Side chains for a minibinder against a hydrogenase expression/formation protein

The target is a hydrogenase expression/formation protein from Gammaproteobacteria, possibly a single domain of it. Its site is a helical surface that mixes nonpolar, polar and charged side chains.

Target sequence: MSALIDRLTTEQGYPVAKLDTIDDLVAANDFLVLFFTNDPARCPESNDVAVILPELQWAFQNRFQVAVVDRESEQALKKRYPFNQWPALVVLQRGIPLEVISRVRDWAEYRAILEPLLVAGSQSEQPISNTRLS

Starting minibinder, 71 residues: MDERERVFELLIEAYIERYARRGSSYERIERAIGRLWLDFFAERLGLNDPEAARFFRELFRRVYRRYLERQ

Predicted complex (target, then binder):
């Protein structure tokens, strides 16, 4: 059990993704990031990602929701949303997997992956909107 | 701000527990987590580079000392 991962659901307020709740989470959120942690004792980078996720979400102006995958549901949800390496962030738009981010990355890598996905998905008529992300 | 410091303190503790048990030196552990600090936290706290390094070194030293006191 990791205090850093627990804080994501108990203090940050991120929902828990279970096999029986995933469809509701997908329906409620245009962009949803699933956080697959494995056992942090075997996969210590899960703690790094747990610390990064709120900062990353803030940097993208909350344009994606995060759900922490329930440990008992991890294998079932991995079959549905495949990835190869732990920990993993699976980026969904309206339930469709757009990208998998495995392992801990630096800031430039997260931006390079996420920025085009979120910009493309949010393209609309608002040139005056929140393009100031700093 | 205080909450981010507390969260990062927990991460430092997790690094120390994992890597000191495996015999890693103070300096190796410090280097491993210091990059994460610079990438994700220092700017958000409004720290310039020297302030960020000093803040991190102080935080890491404090957590490491606390770990040693528990041994």
């Amino acid at each position: 059990m990791s205090a850093l991962i627990d804080r994501l659901t108990t203090e940050q307020g991120y929902p828990v993704a279970k096999l029986d709740t995933i469809d509701d989470l997908v329906a409620a959120n245009d962009f949803l990031v699933l956080f697959f942690t494995n056992d942090p004792a075997r996969c210590p980078e899960s703690n790094d990602v747990a610390v990064i996720l709120p900062e990353l979400q803030w940097a993208f102006q909350n344009r994606f929701q995060v759900a922490v995958v329930d440990r008992e549901s991890e294998q079932a949800l991995k079959k549905r949303y495949p990835f190869n390496q732990w920990p993993a962030l699976v980026v969904l738009q309206r339930g469709i997997p757009l990208e998998v981010i495995s392992r801990v990355r630096d800031w430039a890598e997260y931006r390079a992956i996420l920025e085009p996905l979120l910009v493309a998905g949010s393209q609309s008529e608002q040139p005056i909107s929140n393009t100031r992300l700093s | 701000m205080d909450e981010r410091e507390r969260v990062f303190e927990l991460l430092i503790e997790a690094y120390i527990e994992r890597y000191a048990r495996r015999g890693s030196s103070y300096e190796r552990i410090e280097r491993a987590i210091g990059r994460l600090w610079l990438d994700f936290f220092a700017e958000r706290l409004g720290l310039n580079d020297p302030e960020a390094a000093r803040f991190f070194r102080e935080l890491f030293r404090r957590v490491y000392r606390r770990y040693l006191e528990r041994q």

The site comprises target L4, R7, E11, P44, N47, D48, V51, I52, E55, W107 and R111, and the binder faces it with helices 1 and 2. All structures and binding effects here come from computation, not measurement. Each variant is made from, and compared with, the best design so far, called the working design.

Q: How does A to D at position 14, in binder helix 1, change affinity for the target?

A: It is predicted to raise it greatly. Alanine only grazes target N47, whereas aspartate rests against it and forms a hydrogen bond. Binder D39 also gains a hydrogen bond to the backbone of target W107. These gains seem to outweigh placing a negative charge near target D48. D14 enters the working design.

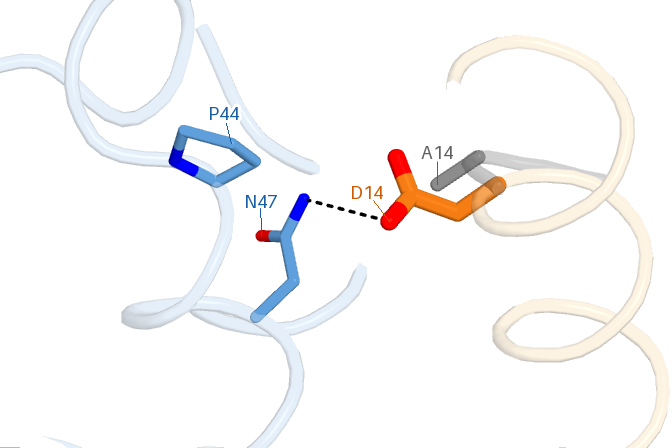
A to D at binder position 14, with the old side chain gray, the new one orange, and target P44 and N47 blue. The close-ups each come from a single predicted structure, whose polar contacts are dashed; the description keeps to bonds found in a majority of the models.

Q: Is the variant with R to K at position 44, in helix 2, a stronger or weaker binder than the working design?

A: Neither; it is predicted to be about on par. Like arginine, lysine lies against target E55 and W58 and forms a salt bridge with E55, so one long, positive side chain apparently stands in for the other. R44 stays.

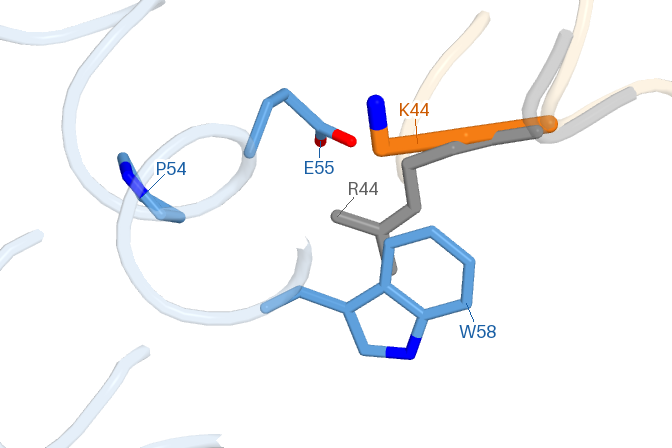
R to K at binder position 44, with target P54, E55 and W58.

Q: Does Y to T at position 15, in helix 1, damage binding?

A: It does; predicted binding suffers badly. Tyrosine leans on target D48 and hydrogen-bonds to it. Threonine also has a hydroxyl but is probably too short to reach. The variant cannot be placed reliably on the target, so its contacts are unknown.

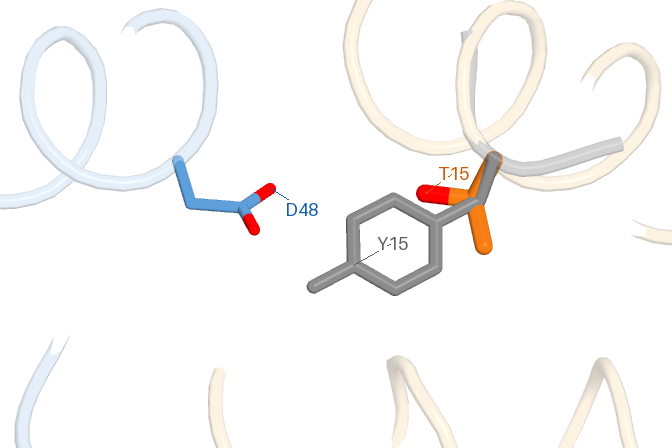
Y to T at binder position 15, with target D48.

Q: How does F to R at position 41, in helix 2, change affinity?

A: It is expected to lower it sharply. The phenylalanine ring covers target V51 and E55, while arginine finds no lasting partner, even though E55 offers an opposite charge. A flexible, charged side chain is presumably a poor cover for the nonpolar valine.

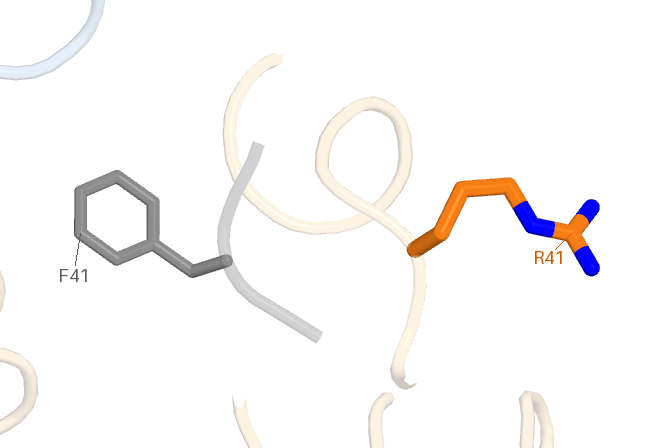
F to R at binder position 41, with the old binder laid onto the new pose and no target residue near enough to draw.

Q: Does Y to D at position 15 make a stronger or weaker binder?

A: Weaker, by prediction. Tyrosine's hydrogen bond and packing with target D48 give way to two neighboring negative charges, which likely repel. Binder D14 also loses its hold on target N47, and binder L10 leaves target L4. Both replacements at 15 suggest that tyrosine's reach matters.

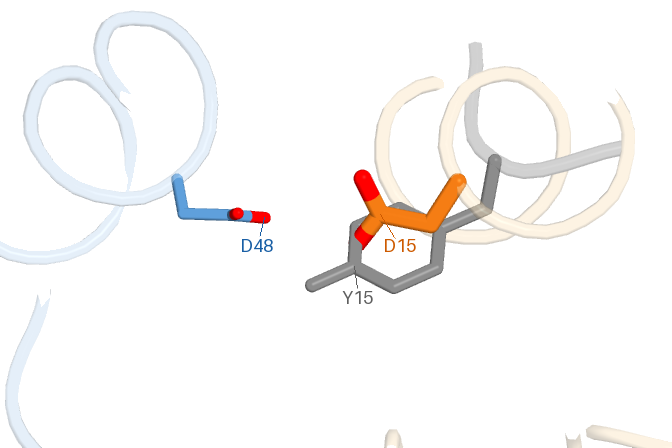
Y to D at binder position 15, with target D48.

Q: Is D to I at position 39, in helix 2, harmful to binding?

A: It is; modelled binding suffers greatly. Aspartate sits near the like charge of target D106, but touches target W107 and hydrogen-bonds to its backbone. Isoleucine contacts both residues yet cannot form that bond, and binder F41 loses target E55. In this pose, the polar contact seems worth more than relief from repulsion.

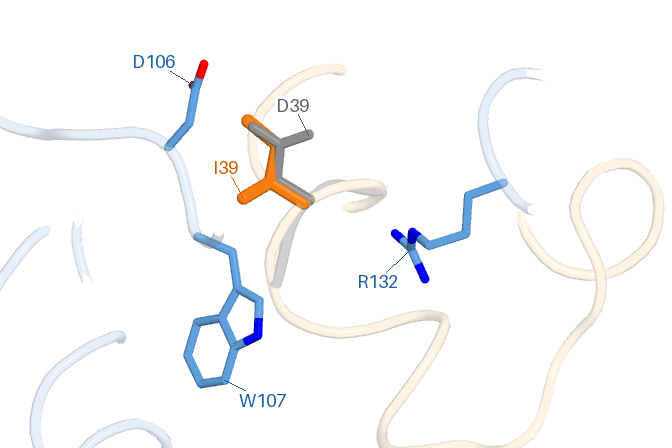
D to I at binder position 39, with target D106, W107 and R132 and the old binder laid onto the new pose.

Q: What does F to M at position 41 do to affinity?

A: It lowers computed affinity steeply. Methionine is nonpolar, but keeps neither of the ring's contacts with target V51 and E55. New packing of binder W37 against target D48 and I52 does not compensate. With arginine also faring poorly, the position appears to need the shape of a ring as well as nonpolar character.

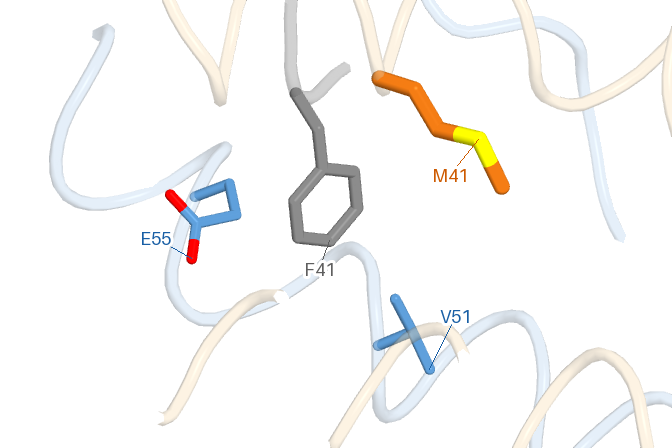
F to M at binder position 41, with target V51 and E55.

Q: Is the variant with L to I at position 10, in helix 1, a stronger or weaker binder?

A: Neither; its predicted binding is much the same. Both side chains nestle against target L4, and this nonpolar contact seems indifferent to where the side chain branches. The working design keeps L10.

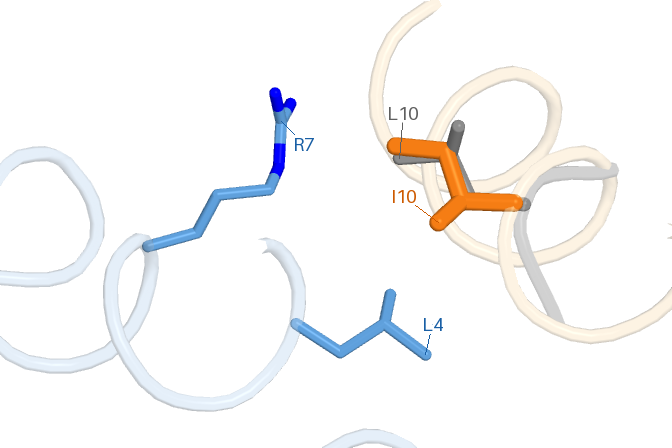
L to I at binder position 10, with target L4 and R7.

Q: Does D to R at position 39 damage binding?

A: It does; binding is predicted to suffer. A positive charge could in principle pair with target D106, but arginine forms no such bridge and merely brushes target A108. Aspartate's packing and backbone hydrogen bond with target W107 disappear. Isoleucine lacks that bond too, making its loss a plausible shared cause.

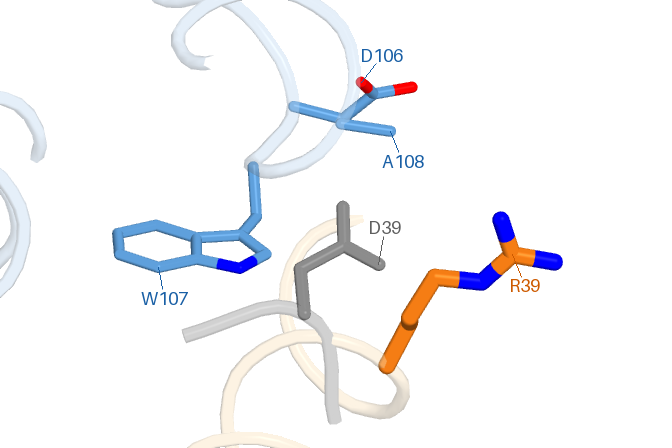
D to R at binder position 39, with target D106, W107 and A108.

Q: How does D to K at position 14 change affinity?

A: It is predicted to lower it a great deal. Lysine removes the like charge beside target D48, but also the carboxylate that hydrogen-bonds to target N47. No dependable bound structure emerges, so contacts cannot settle the cause. Still, aspartate's lead over both alanine and lysine suggests that a short hydrogen-bond acceptor suits this spot.

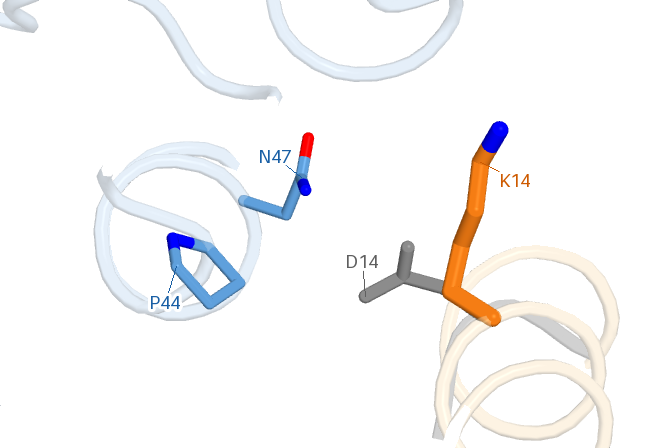
D to K at binder position 14, with target P44 and N47.

Q: Does E to D at position 3, early in helix 1, give a stronger or weaker binder?

A: Neither; the two are computed to be roughly level. Glutamate forms a salt bridge with target R7 while lying near the negative target E11, and the shorter aspartate engages neither consistently. Perhaps the lost attraction and lost repulsion cancel. E3 stays.

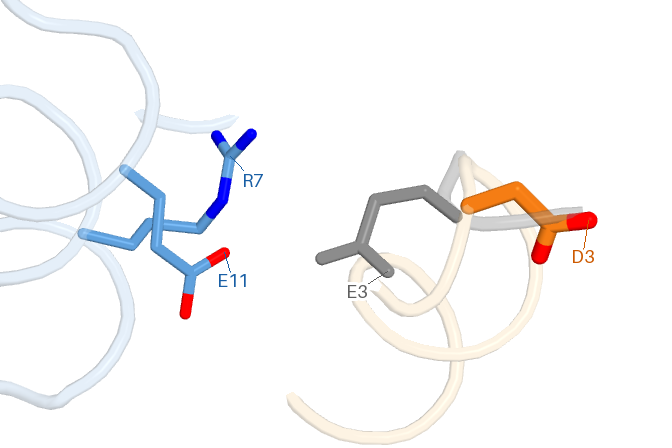
E to D at binder position 3, with target R7 and E11.

Q: Does F to V at position 8, in helix 1, harm binding?

A: It does; predicted binding falls severely. Phenylalanine only skims target V51, and valine makes no stable contact, a difference too small to explain the result. Elsewhere, binder L11 loses target L4 and N47, while binder W37 gains target D48, V51 and I52. The large ring may help set how the binder's helices meet the site.

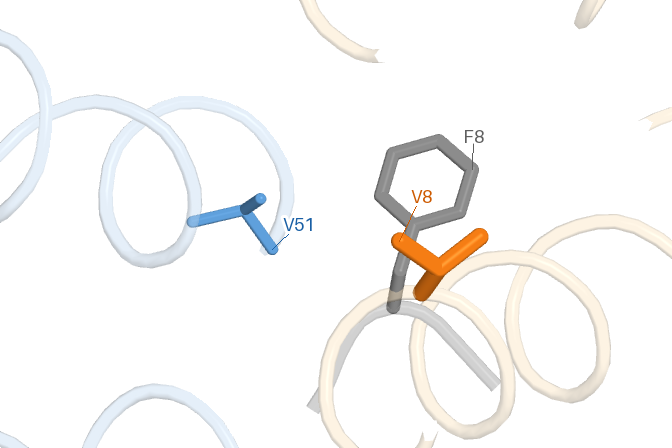
F to V at binder position 8, with target V51.

Q: How does R to T at position 44 change affinity?

A: It is predicted to raise it. Threonine gives up the salt bridge with target E55 and the contact with target W58, but still touches E55 and now meets target W107. Binder F8 and W37 settle against target V51, and W37 against target D48, while binder L11 and L36 shed contacts. Since lysine changes little, the shorter side chain may be what allows a better fit. T44 joins D14 in the working design.

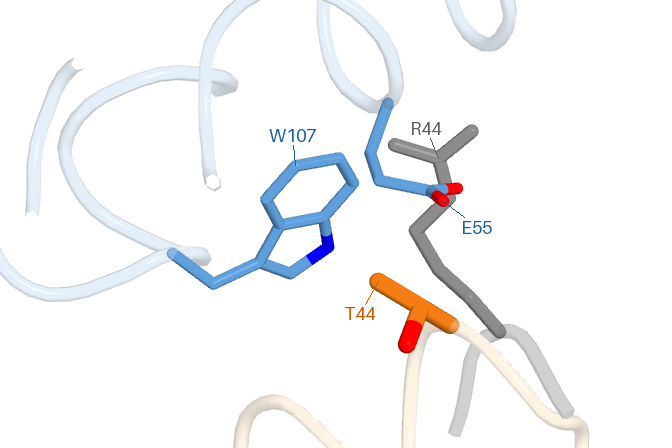
R to T at binder position 44, with target E55 and W107 and the old binder laid onto the new pose.

Q: Is the variant with F to M at position 40, in helix 2, a stronger or weaker binder?

A: Much weaker, as modelled. Phenylalanine spans target V51, I52, E55 and W107. Methionine keeps all but V51, which binder W37 also loses. A new salt bridge from binder R35 to target D106 does not rescue the variant, suggesting that covering the nonpolar center matters more.

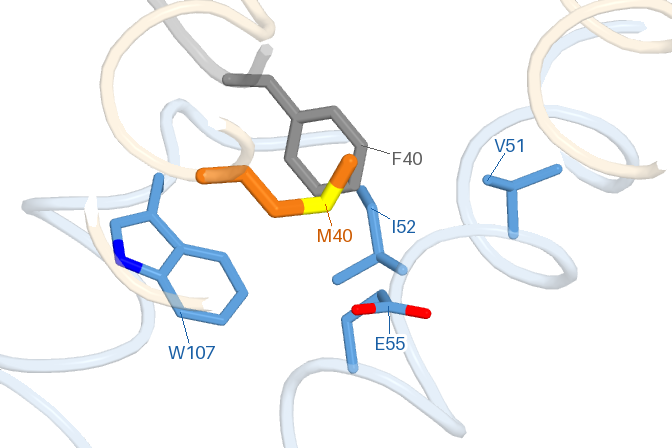
F to M at binder position 40, with target V51, I52, E55 and W107.

Q: Do L to A at position 36 and D to P at position 39, made together in helix 2, damage binding?

A: They don't; predicted binding improves. Neither leucine nor alanine at 36 has a lasting target contact. In the working design with T44, binder D39 no longer bonds to target W107, so replacing it probably costs less than before. Proline makes only glancing contact with W107, though its rigid ring might reshape the helix locally. The contacts do not explain the gain, and neither replacement can be credited alone. Both are carried forward.

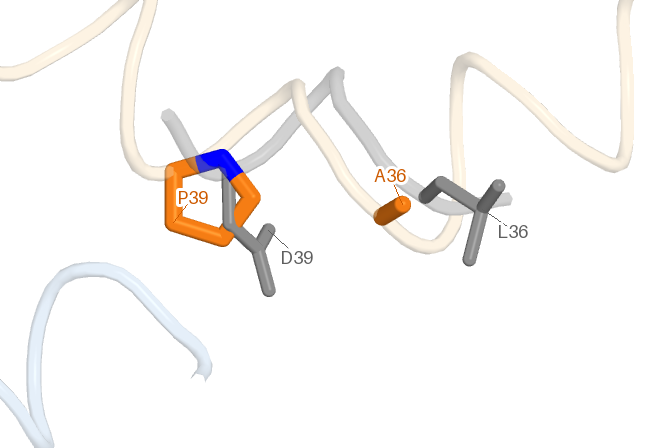
L to A at binder position 36 and D to P at position 39, with no target residue near enough to draw.

Q: With A36 and P39 in place, how does F to M at position 40 change affinity?

A: It again lowers predicted affinity greatly. Methionine retains target I52, E55 and W107 but misses V51. Added contacts with target E55, packing from binder F8 and a hydrogen bond from binder T44, do not make up for it. The repeat supports the idea that this position needs a broad ring. F40 stays.

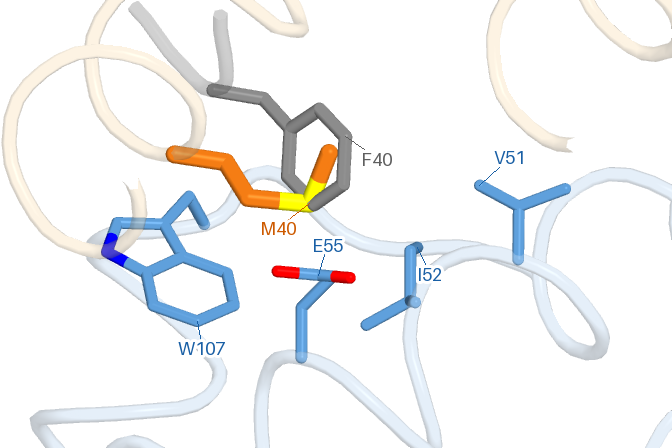
F to M at binder position 40, shown with target V51, I52, E55 and W107.

The best design overall carries A to D at position 14, L to A at position 36, D to P at position 39 and R to T at position 44. It is predicted to bind far better than the starting design, and its interface is modelled with confidence.

Final sequence: MDERERVFELLIEDYIERYARRGSSYERIERAIGRAWLPFFAETLGLNDPEAARFFRELFRRVYRRYLERQ

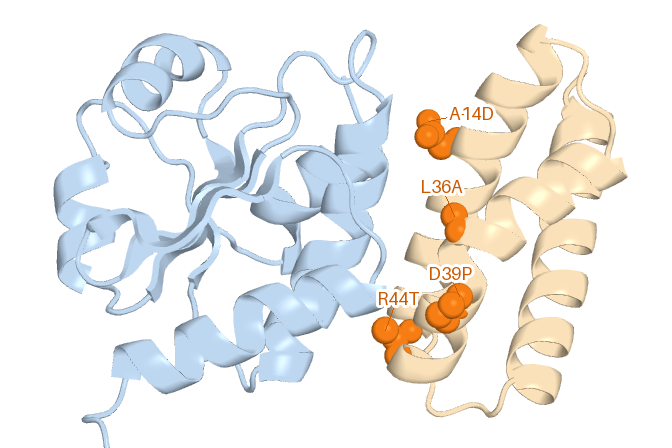
The whole final complex, with the target pale blue, the binder pale orange and the side chains that differ from the start as orange spheres.

The predictions favor aromatic cover for the patch around target V51, I52 and W107. Binder F40 spans it, helped by F8 and by the untested V7, L11 and W37. Phenylalanine is preferred at binder positions 8, 40 and 41, even though F41 has no steady target contact in the final complex. Beside this patch, the favored polar groups are aspartate at 14, bonding to target N47, and tyrosine at 15, bonding to target D48.

At binder position 44, compact threonine is favored over a long, positive side chain, and with it in place, alanine at 36 and proline at 39 are favored as a pair. Positions 3 and 10 tolerate conservative replacements. The predictions argue against exchanging the tested rings for smaller or more flexible side chains, removing D39 while it bonds to the target's backbone, and adding positive charge at 14, 39 or 41 merely because an acidic target residue is close.